Side-chain changes in an antibody Fv modelled against a MazG-type protein

The target was a Bacillales protein containing a putative MazG NTP pyrophosphohydrolase catalytic core domain, possibly represented here by a single domain: MHQVNKAVFEERERQNEKWGRQKHSYLRWYTILGEEVGEVAEALQQDMVNAKSTDADDLYKELIQVAAVASAFAEQVKSESKR

The starting binder was an antibody Fv with heavy and light variable domains: VH: EVQLVQSGPELKKPGASVKVSCKASGYTFTYSLINWVRQAPGQGLEWMGWILINNRKSTYADDFKGRFVFSLDTSVSTAYLQISSLKAEDTAVYYCERMSREDNWGQGTLVTVSS VL: DIQVTQSPSSLSASVGDRVTITCITSTDIGYLLNWYQQKPGKVPKLLISGADNLFPGVPSRFSGSGSGTDFTLTISSLQPEDVATYYCLQDGDLPFTFGQGTKVEIK

Modelled complex:
Amino acid sequence: MHQVNKAVFEERERQNEKWGRQKHSYLRWYTILGEEVGEVAEALQQDMVNAKSTDADDLYKELIQVAAVASAFAEQVKSESKR
Amino acid sequence: EVQLVQSGPELKKPGASVKVSCKASGYTFTYSLINWVRQAPGQGLEWMGWILINNRKSTYADDFKGRFVFSLDTSVSTAYLQISSLKAEDTAVYYCERMSREDNWGQGTLVTVSS
Amino acid sequence: DIQVTQSPSSLSASVGDRVTITCITSTDIGYLLNWYQQKPGKVPKLLISGADNLFPGVPSRFSGSGSGTDFTLTISSLQPEDVATYYCLQDGDLPFTFGQGTKVEIK
């Protein structure tokens, strides 16, 4: 658990460096997240066909990216809470 | 590179129907959404609604409930706008749009409704 | 529906002038307002999202401010290529609504 959560944190840092601090409408966040889930689906197709360890590495990376996007979105939602 | 390529201009008579296509490439279409925006000649932009691609669920602005229908063919990554019972006031440019980290617009489709 | 009132409807200014365009919404939408530029004969282009986030590739002379109901797009020094119609879009509540547009010309 700890190593995977660290990878999510590091991916958040990498995305912040590339895109800056992201602020989007919830609709735009949905689109970003959905497109990342599509990358997971593509990686799964390759695993089913090839069953190689390199395909498993791609799936891991895409899952980390999904988690990082969800984390950034959740941070924005939380920051907009008046409570 | 993300691209949204729309079908060509249409000339129609009142009462006819038209179907505008918007073909997407360069991103994962299935888990995204498409907005539709109208611009009558010399007028401003109007948000028509969206379609969520994964469940094909459409949301329409009030002025576009009824004769305007969004649809999809995900096998070719294409969204459609169909307008039935065309009226002269439907004459406009119709845009499809992807709202993501990038903002991508189709080139627009002019629909002209004239006797 | 949230009404979005954009002002002025048109303006004419000299190259180098500071230009200010305002959008006022009928309901508090937080920061969920976007600014688009549409040059004559072109498709719209997003300039600013979330009231004040300059989109990648947009010149730094463009800036946005405001929250709640009052929002402003500023062009600090108008350039000839800035001749366009500018629209705000609220995406805080459905249906999304555009302002009427502000036509900017060089005199």
């Amino acid at each position: 658990m700890h190593q995977v959560n660290k990878a999510v944190f590091e991916e958040r840092e990498r995305q912040n460096e590339k895109w800056g601090r992201q602020k989007h409408s919830y609709l735009r966040w949905y689109t970003i997240l959905g497109e990342e889930v599509g990358e997971v689906a593509e990686a799964l197709q390759q695993d089913m066909v090839n069953a190689k360890s390199t395909d498993a590495d791609d799936l891991y990376k895409e899952l980390i990216q999904v988690a990082a996007v969800a984390s950034a979105f959740a941070e924005q939602v939380k920051s907009e809470s008046k409570r | 590179e993300v691209q949204l390529v729309q079908s060509g201009p249409e000339l129609k008579k009142p009462g006819a129907s038209v179907k505008v296509s918007c073909k997407a490439s360069g991103y994962t279409f299935t888990y995204s959404l498409i907005n539709w925006v109208r611009q009558a000649p010399g007028q401003g932009l109007e948000w028509m609604g969206w379609i969520l691609i994964n469940n094909r669920k459409s949301t329409y602005a009030d002025d576009f409930k009824g004769r305007f229908v969004f649809s999809l063919d995900t096998s070719v990554s294409t969204a459609y706008l169909q307008i039935s019972s065309l009226k002269a006031e439907d004459t406009a440019v119709y845009y499809c749009e992807r709202m993501s980290r990038e903002d991508n617009w189709g080139q627009g489709t002019l629909v002209t409704v004239s006797s | 529906d949230i009404q979005v009132t954009q002002s002025p409807s048109s303006l004419s200014a000299s190259v180098g002038d500071r230009v200010t365009i305002t959008c006022i919404t009928s309901t508090d939408i937080g920061y969920l307002l976007n600014w688009y530029q549409q040059k004559p004969g072109k498709v719209p282009k997003l300039l600013i999202s979330g009231a004040d986030n300059l989109f990648p590739g947009v010149p730094s002379r463009f800036s946005g401010s405001g929250s709640g109901t009052d929002f402003t797009l500023t062009i600090s020094s108008l350039q000839p290529e800035d001749v366009a119609t500018y629209y705000c879009l609220q995406d805080g509540d459905l249906p999304f609504t555009f302002g009427q547009g502000t036509k900017v010309e060089i005199k």

The site comprised a target loop from Gly20 to Ser25 and the helices flanking it. Hydrophobic Trp19 and Leu27 lay alongside basic Lys23 and Arg28, with an acidic stretch from Glu35 to Glu42 further on. Binder residues carry the prefix H: or L:, target residues carry none, and numbering is sequential along each chain. All structures and outcomes were computed, and no affinity was measured. Each variant was built on, and compared with, the parent sequence, meaning the best design up to that point.

One would expect the variant combining H:Glu102Phe, L:Gly50Asn and L:Asp91Tyr to bind more weakly than the parent sequence. Previously, H:Glu102 had grazed Arg28, the L:Gly50 backbone had hydrogen-bonded to Lys23, and L:Asp91 had hydrogen-bonded to Ser25. The variant could not be placed reliably on the target. All three replacements were larger, so crowding was a plausible cause.

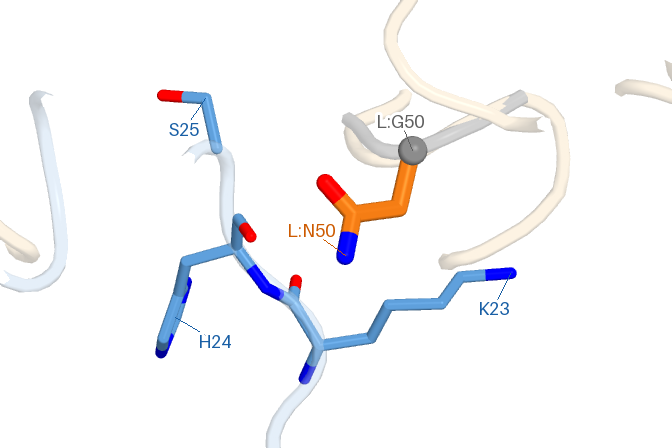
L:Gly50Asn near Lys23, His24 and Ser25, with the variant laid onto the parent's pose, the old side chain gray, the new one orange and target residues blue. The close-ups each come from a single predicted structure, whose polar contacts are dashed; the text counts only contacts that most of the models share.

For H:Leu52Phe, H:Ser100Lys and L:Asn53Asp, the model expected binding to fall. H:Leu52 had rested against Tyr30, and L:Asn53 had hydrogen-bonded to the Lys23 backbone. H:Ser100, in CDR-H3, had bonded to Glu35 and, through its backbone, to Arg28. No dependable complex emerged. Although lysine could complement Glu35, it may have been too long for the space or been repelled by Arg28.

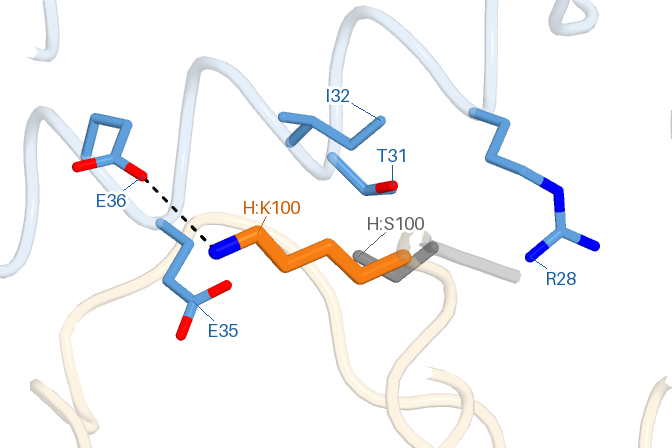
H:Ser100Lys near Arg28, Thr31, Ile32, Glu35 and Glu36.

Predicted affinity decreased following H:Thr28His, H:Ser32Tyr and H:Arg101Val. In the parent sequence, H:Thr28 lay against Gly38, H:Ser32 hydrogen-bonded to Glu35, and H:Arg101 stretched along Trp19 and Ile32 while bonding to Gln22. The new binding mode was uncertain, but valine lacked both the reach and the polar tip of arginine, and the two rings may have crowded the helix.

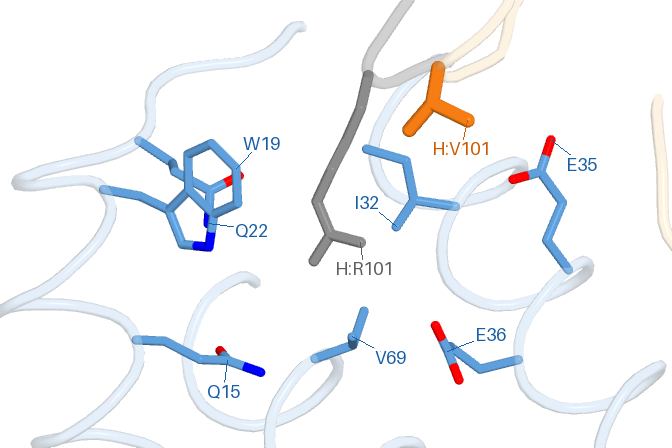
H:Arg101Val near Trp19, Gln22 and Ile32.

Adding H:Thr28Gln, H:Tyr31Asn and H:Met99Tyr was predicted to make binding tighter. The longer H:Gln28 kept the Gly38 contact, extended to Glu35 and Glu39, and hydrogen-bonded to Glu42. H:Asn31 gave up the tyrosine's packing on Val37 and Gly38 but bonded to the Gly34 backbone. H:Tyr99 covered Leu27 and Arg28 as methionine had, and bonded to Ser25, though the backbone bond to Thr31 was not seen.

Nearby, L:Asp91 exchanged its Ser25 bond for a salt bridge with Arg28, H:Glu102 settled against Trp19, and L:Phe96 left Leu27. The new polar pairings plausibly explained the gain, though no single change could be credited. This variant became the parent sequence.

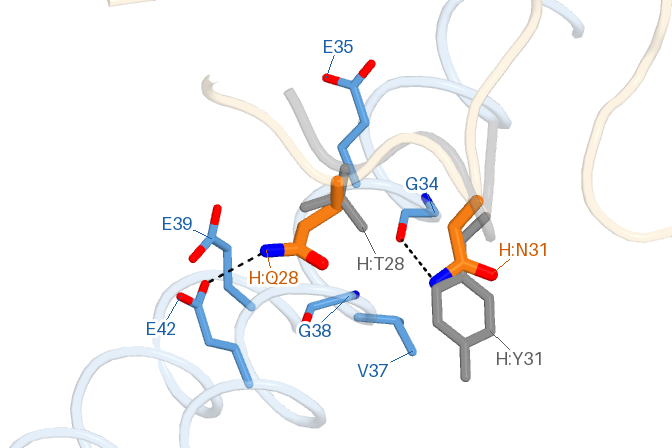
H:Tyr31Asn and H:Thr28Gln near Gly34, Glu35, Gly38, Glu39 and Glu42.

The model's reading of H:Gln28Thr, H:Asn54Leu and H:Tyr99Gln was a probable loss in affinity. Threonine retreated to Gly38 alone, and leucine could not keep the hydrogen bond from H:Asn54 to Tyr30. H:Gln99 retained Arg28 and made a backbone bond to Thr31, but lost Leu27 and Ser25. L:Asp91 returned from Arg28 to Ser25, L:Phe96 regained Leu27, and H:Glu102 and L:Pro56 left Trp19. The reversal suggested that tyrosine at H:99 helped direct L:Asp91 toward Arg28.

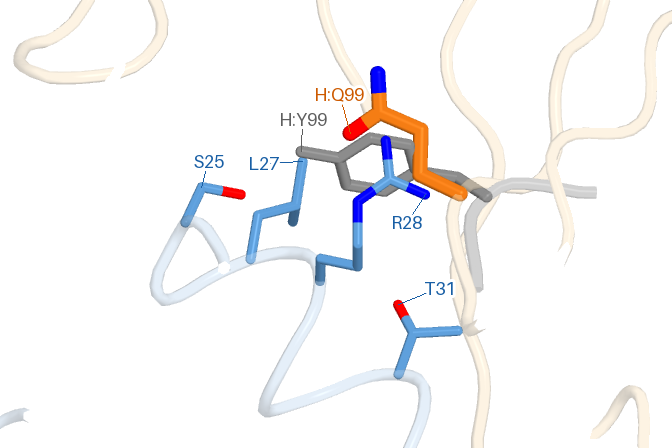
H:Tyr99Gln near Ser25, Leu27, Arg28 and Thr31.

With H:Ser32Arg, H:Ser100Gly and L:Asn53Trp on the binder, predicted binding was sharply down. H:Ser32 had packed against Glu35, H:Ser100 had hydrogen-bonded to it, and L:Asn53 had skimmed the loop from Arg21 to Lys23. The model settled on no clear arrangement. Glycine removed a hydroxyl and may have loosened CDR-H3, while arginine and tryptophan demanded much more room.

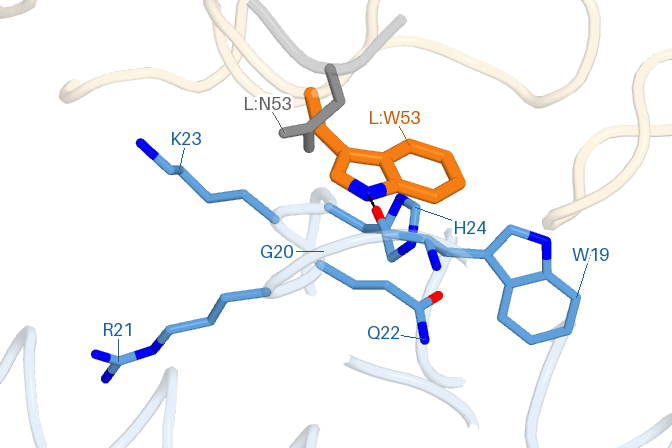
L:Asn53Trp beside the target segment from Trp19 to His24.

The variant carrying H:Leu52Ile, H:Ser100Leu and L:Pro56Thr would be expected to bind more weakly. The changes affected packing on Tyr30, the hydrogen bond to Glu35 and packing on Trp19, respectively. Its contacts could not be assigned with confidence. Leucine at H:100 offered the Glu35 carboxylate no partner, and threonine may have covered the indole less well than proline.

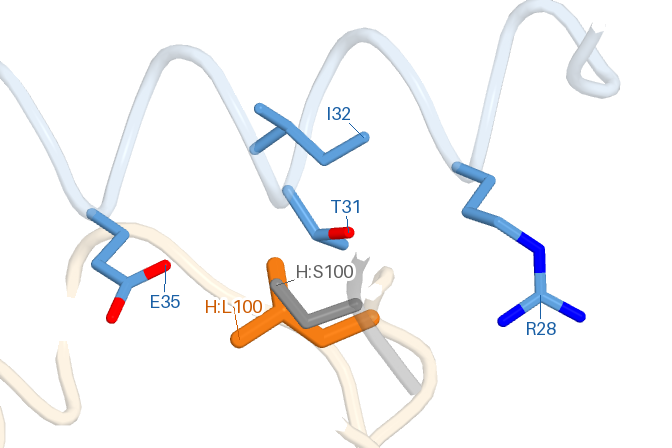
H:Ser100Leu near Arg28, Thr31, Ile32 and Glu35.

For H:Leu33Asp alone, the model expected binding to fall steeply. This CDR-H1 leucine had packed against Leu27 and Thr31, and without it no convincing complex was found. Aspartate is costly to strip of water and had no charged partner in those two residues, so the position appeared to need a hydrophobic side chain.

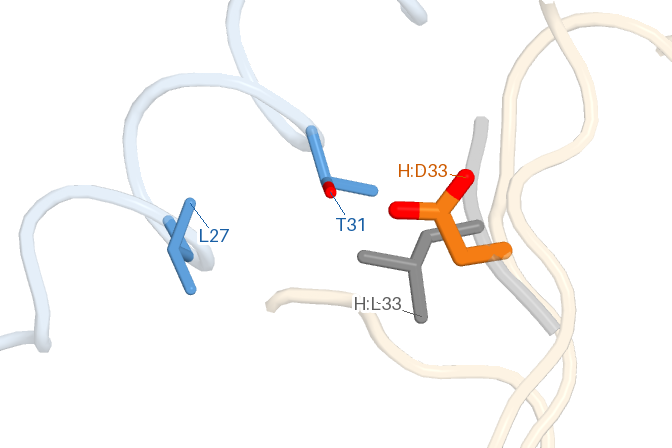
H:Leu33Asp near Leu27 and Thr31.

Computed affinity increased greatly following L:Leu94Glu. The CDR-L3 leucine had made no stable contact with the target, and the glutamate only brushed Leu27. Elsewhere, L:Asn53 gained a hydrogen bond to the Trp19 backbone. These small differences did not explain so large an effect, which may have been indirect. The change was carried into the parent sequence.

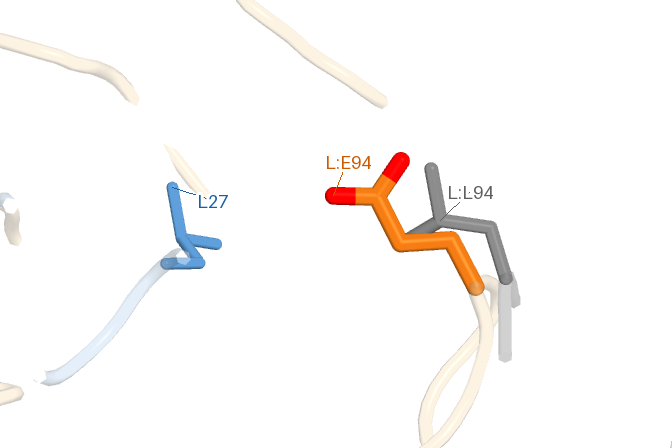
L:Leu94Glu near Leu27.

Adding H:Leu33Ser, H:Tyr99Asp and H:Arg101Trp was predicted to make binding much weaker. H:Leu33 and H:Tyr99 had both covered Leu27, and H:Arg101 had spanned Trp19, Gln22 and Ile32. No reliable placement was obtained. Two short polar residues probably left Leu27 poorly covered, and a rigid indole may have been unable to follow the arginine's path.

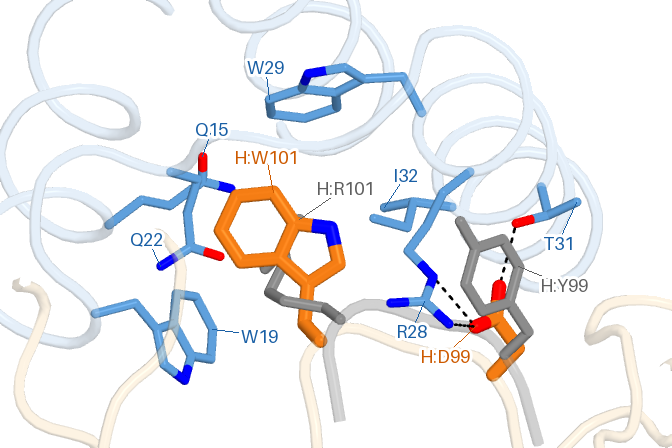
H:Arg101Trp and H:Tyr99Asp near Trp19, Gln22, Arg28, Thr31 and Ile32.

The prediction for H:Ile53Val was that it probably made no real difference. Neither residue at this CDR-H2 position touched the target consistently, and the change removed only a methylene group. H:Arg101 gained a salt bridge with Glu36, without evident benefit. The parent sequence was retained.

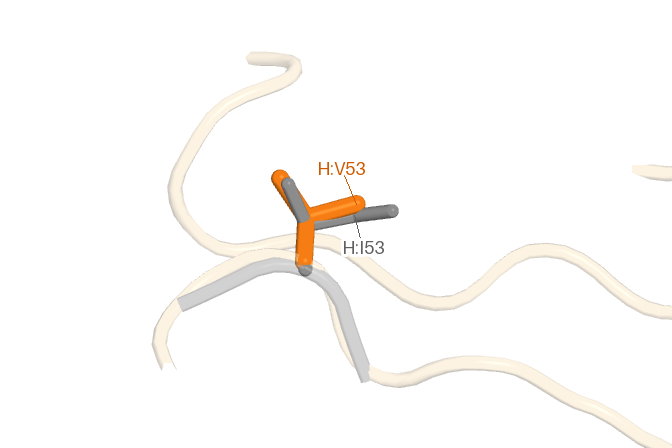
H:Ile53Val, with no target residue close enough to be drawn.

With H:Gln28Ser, H:Asn31Tyr and L:Phe55Leu, modelled binding was about flat. Serine touched only Gly38, giving up the glutamine's contacts with Glu35, Glu39 and Glu42. Tyrosine packed on Gly34 as asparagine had, and leucine lost the phenylalanine's contact with Trp19. These contacts therefore seemed dispensable, unless opposing effects had cancelled. The changes were not kept.

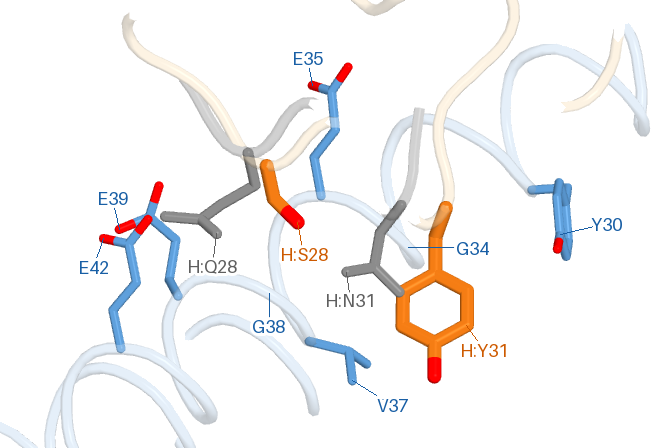
H:Gln28Ser and H:Asn31Tyr along the helix bearing Gly34, Glu35, Gly38, Glu39 and Glu42.

One would expect the L:Asp91Leu variant to bind far more weakly than the parent sequence. The CDR-L3 aspartate had formed the salt bridge with Arg28, and the variant had no well-defined position on the target. Leucine has a similar branched shape but no charge, which pointed to the carboxylate as the important feature. The earlier result with tyrosine here was consistent with this.

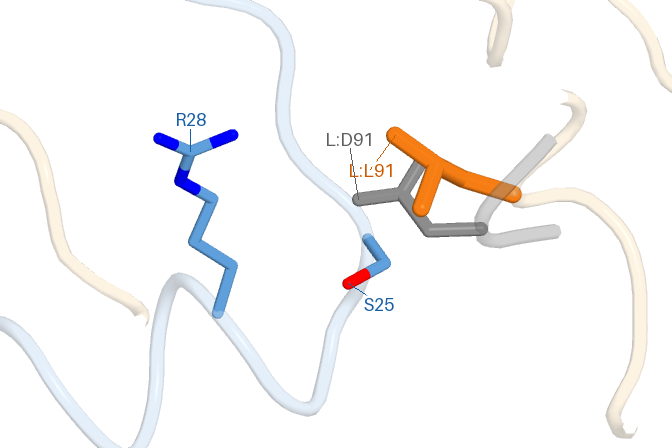
L:Asp91Leu near Ser25 and Arg28.

For H:Ser100Asp, L:Gly50Gln and L:Asn53Ala, the model expected a large fall in binding. Besides the bonds from H:Ser100 to Arg28 and Glu35, the parent sequence had held the target backbone at Lys23 through L:Gly50, and at Trp19 and Arg21 through L:Asn53. The variant's geometry remained unresolved. Aspartate would probably repel Glu35, glutamine might crowd the loop, and alanine had no amide to offer.

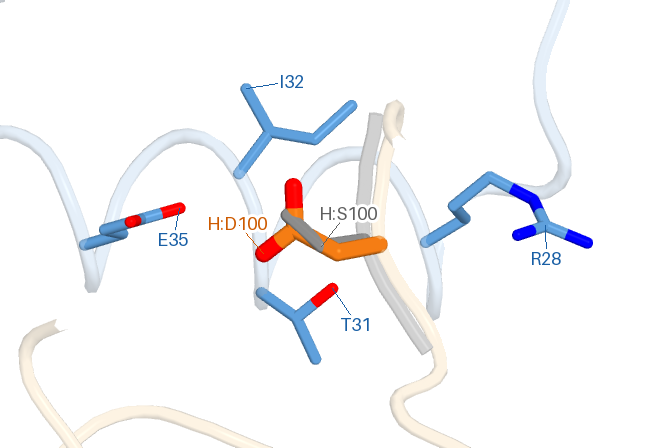
H:Ser100Asp near Arg28, Thr31, Ile32 and Glu35.

Predicted affinity decreased markedly following H:Tyr99Ser, H:Ser100Phe and L:Tyr31Phe. The original residues had hydrogen-bonded to Ser25, to Glu35, and to Gln76 and Glu80, respectively, and L:Tyr31 had also packed on Lys23. No trustworthy complex was produced. Shifting the ring from H:99 to H:100 probably uncovered Leu27 and crowded Glu35, while L:Phe31 lacked the hydroxyl for its polar partners.

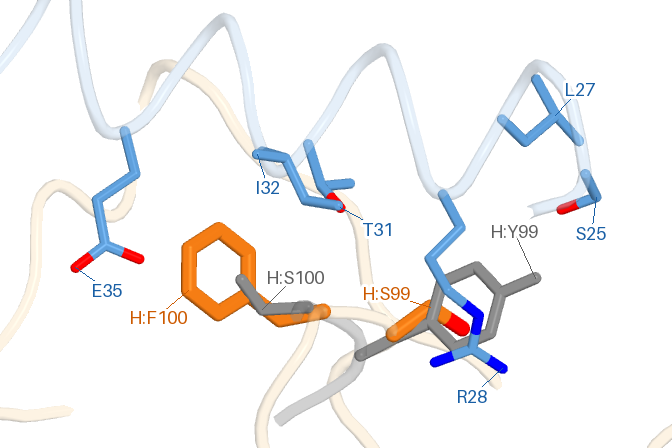
H:Ser100Phe and H:Tyr99Ser near Ser25, Leu27, Arg28 and Glu35.

Adding H:Thr30Lys, H:Ser58Thr and H:Glu102Ala was predicted to make binding tighter. Positions H:30 and H:58 had no lasting target contact before or after, and alanine only grazed Trp19, where glutamate had packed. The contacts thus did not account for the gain. A more positive heavy chain may have suited the acidic helix, but the contributions were not separated. This variant became the parent sequence.

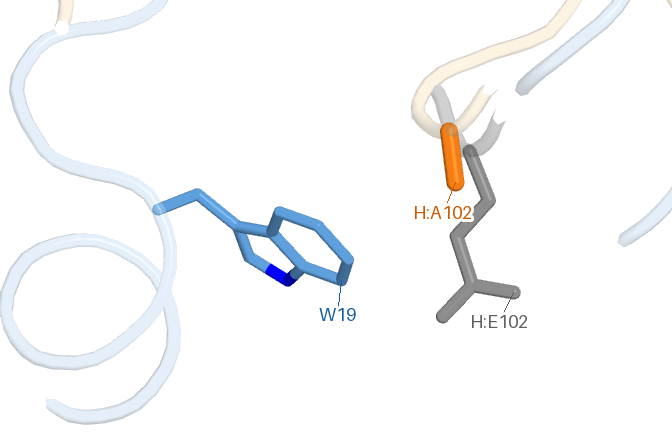
H:Glu102Ala near Trp19.

The model's reading of H:Tyr99Phe, H:Ser100Ala and L:Asp28Asn was a probable loss in affinity. Position L:28 stayed clear of the target. H:Phe99 still packed on Leu27 and Arg28, and the backbone bonds from H:99 to Thr31 and from H:100 to Arg28 survived. The hydrogen bonds to Ser25 and Glu35 disappeared with the two hydroxyls, suggesting that at least one of them mattered beyond shape alone.

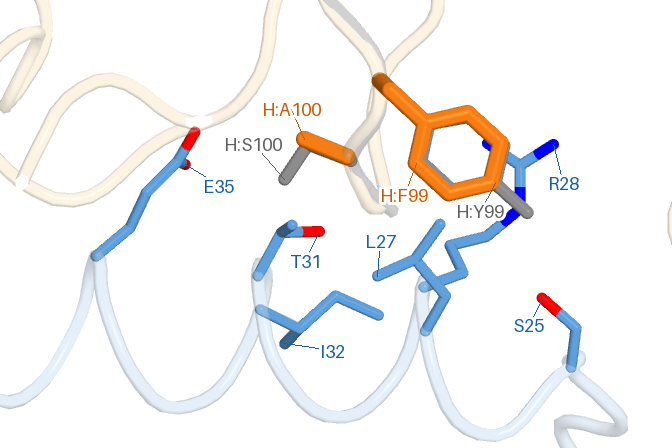
H:Tyr99Phe and H:Ser100Ala near Ser25, Leu27, Arg28, Thr31 and Glu35.

With H:Arg98His, L:Asn53Glu and L:Asp91Met, predicted binding was far down. H:Arg98 had formed a salt bridge with Glu35 and L:Asp91 another with Arg28, while L:Asn53 had bonded to the Trp19 backbone. The variant could not be positioned with confidence. Short, mostly neutral histidine and uncharged methionine probably sustained neither bridge, and glutamate could not donate a hydrogen bond as asparagine could.

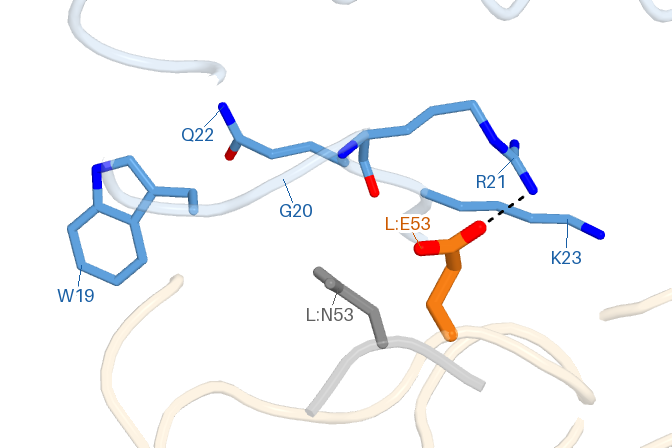
L:Asn53Glu beside the target segment from Trp19 to Lys23.

The best design overall carried H:Thr28Gln, H:Thr30Lys, H:Tyr31Asn, H:Ser58Thr, H:Met99Tyr, H:Glu102Ala and L:Leu94Glu. It was predicted to bind far better than the starting Fv, with an interface modelled at moderate confidence. Its sequence was: VH: EVQLVQSGPELKKPGASVKVSCKASGYQFKNSLINWVRQAPGQGLEWMGWILINNRKTTYADDFKGRFVFSLDTSVSTAYLQISSLKAEDTAVYYCERYSRADNWGQGTLVTVSS VL: DIQVTQSPSSLSASVGDRVTITCITSTDIGYLLNWYQQKPGKVPKLLISGADNLFPGVPSRFSGSGSGTDFTLTISSLQPEDVATYYCLQDGDEPFTFGQGTKVEIK

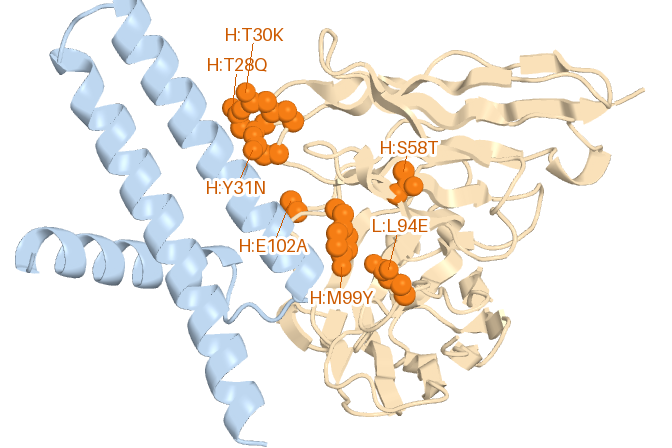
The whole final complex, with the target pale blue, the binder pale orange and side chains differing from the start shown as orange spheres.

The predictions favored hydrophobic cover for Leu27, with charged and hydrogen-bonding partners around it. Single changes gave the clearest evidence, supporting leucine at H:33 against Leu27 and Thr31, aspartate at L:91 opposite Arg28, and glutamate at L:94, whose benefit remained unexplained. Combined changes supported tyrosine at H:99, with its ring on Leu27 and Arg28 and its hydroxyl toward Ser25, and a small hydroxyl side chain at H:100 for Glu35. Every variant replacing that serine fared worse, although it was never changed alone.

On similarly indirect evidence, the predictions favored arginine at H:98 for Glu35, arginine at H:101 along Trp19 and Ile32, and glycine at L:50 with asparagine at L:53 against the backbone from Trp19 to Lys23. Positions H:28, H:31, H:53 and L:55 appeared more tolerant. The changes to avoid were a charged or short polar residue at H:33, a hydrophobic residue in place of L:Asp91, loss of the CDR-H3 hydroxyls, and added bulk at H:32, H:100 or L:50.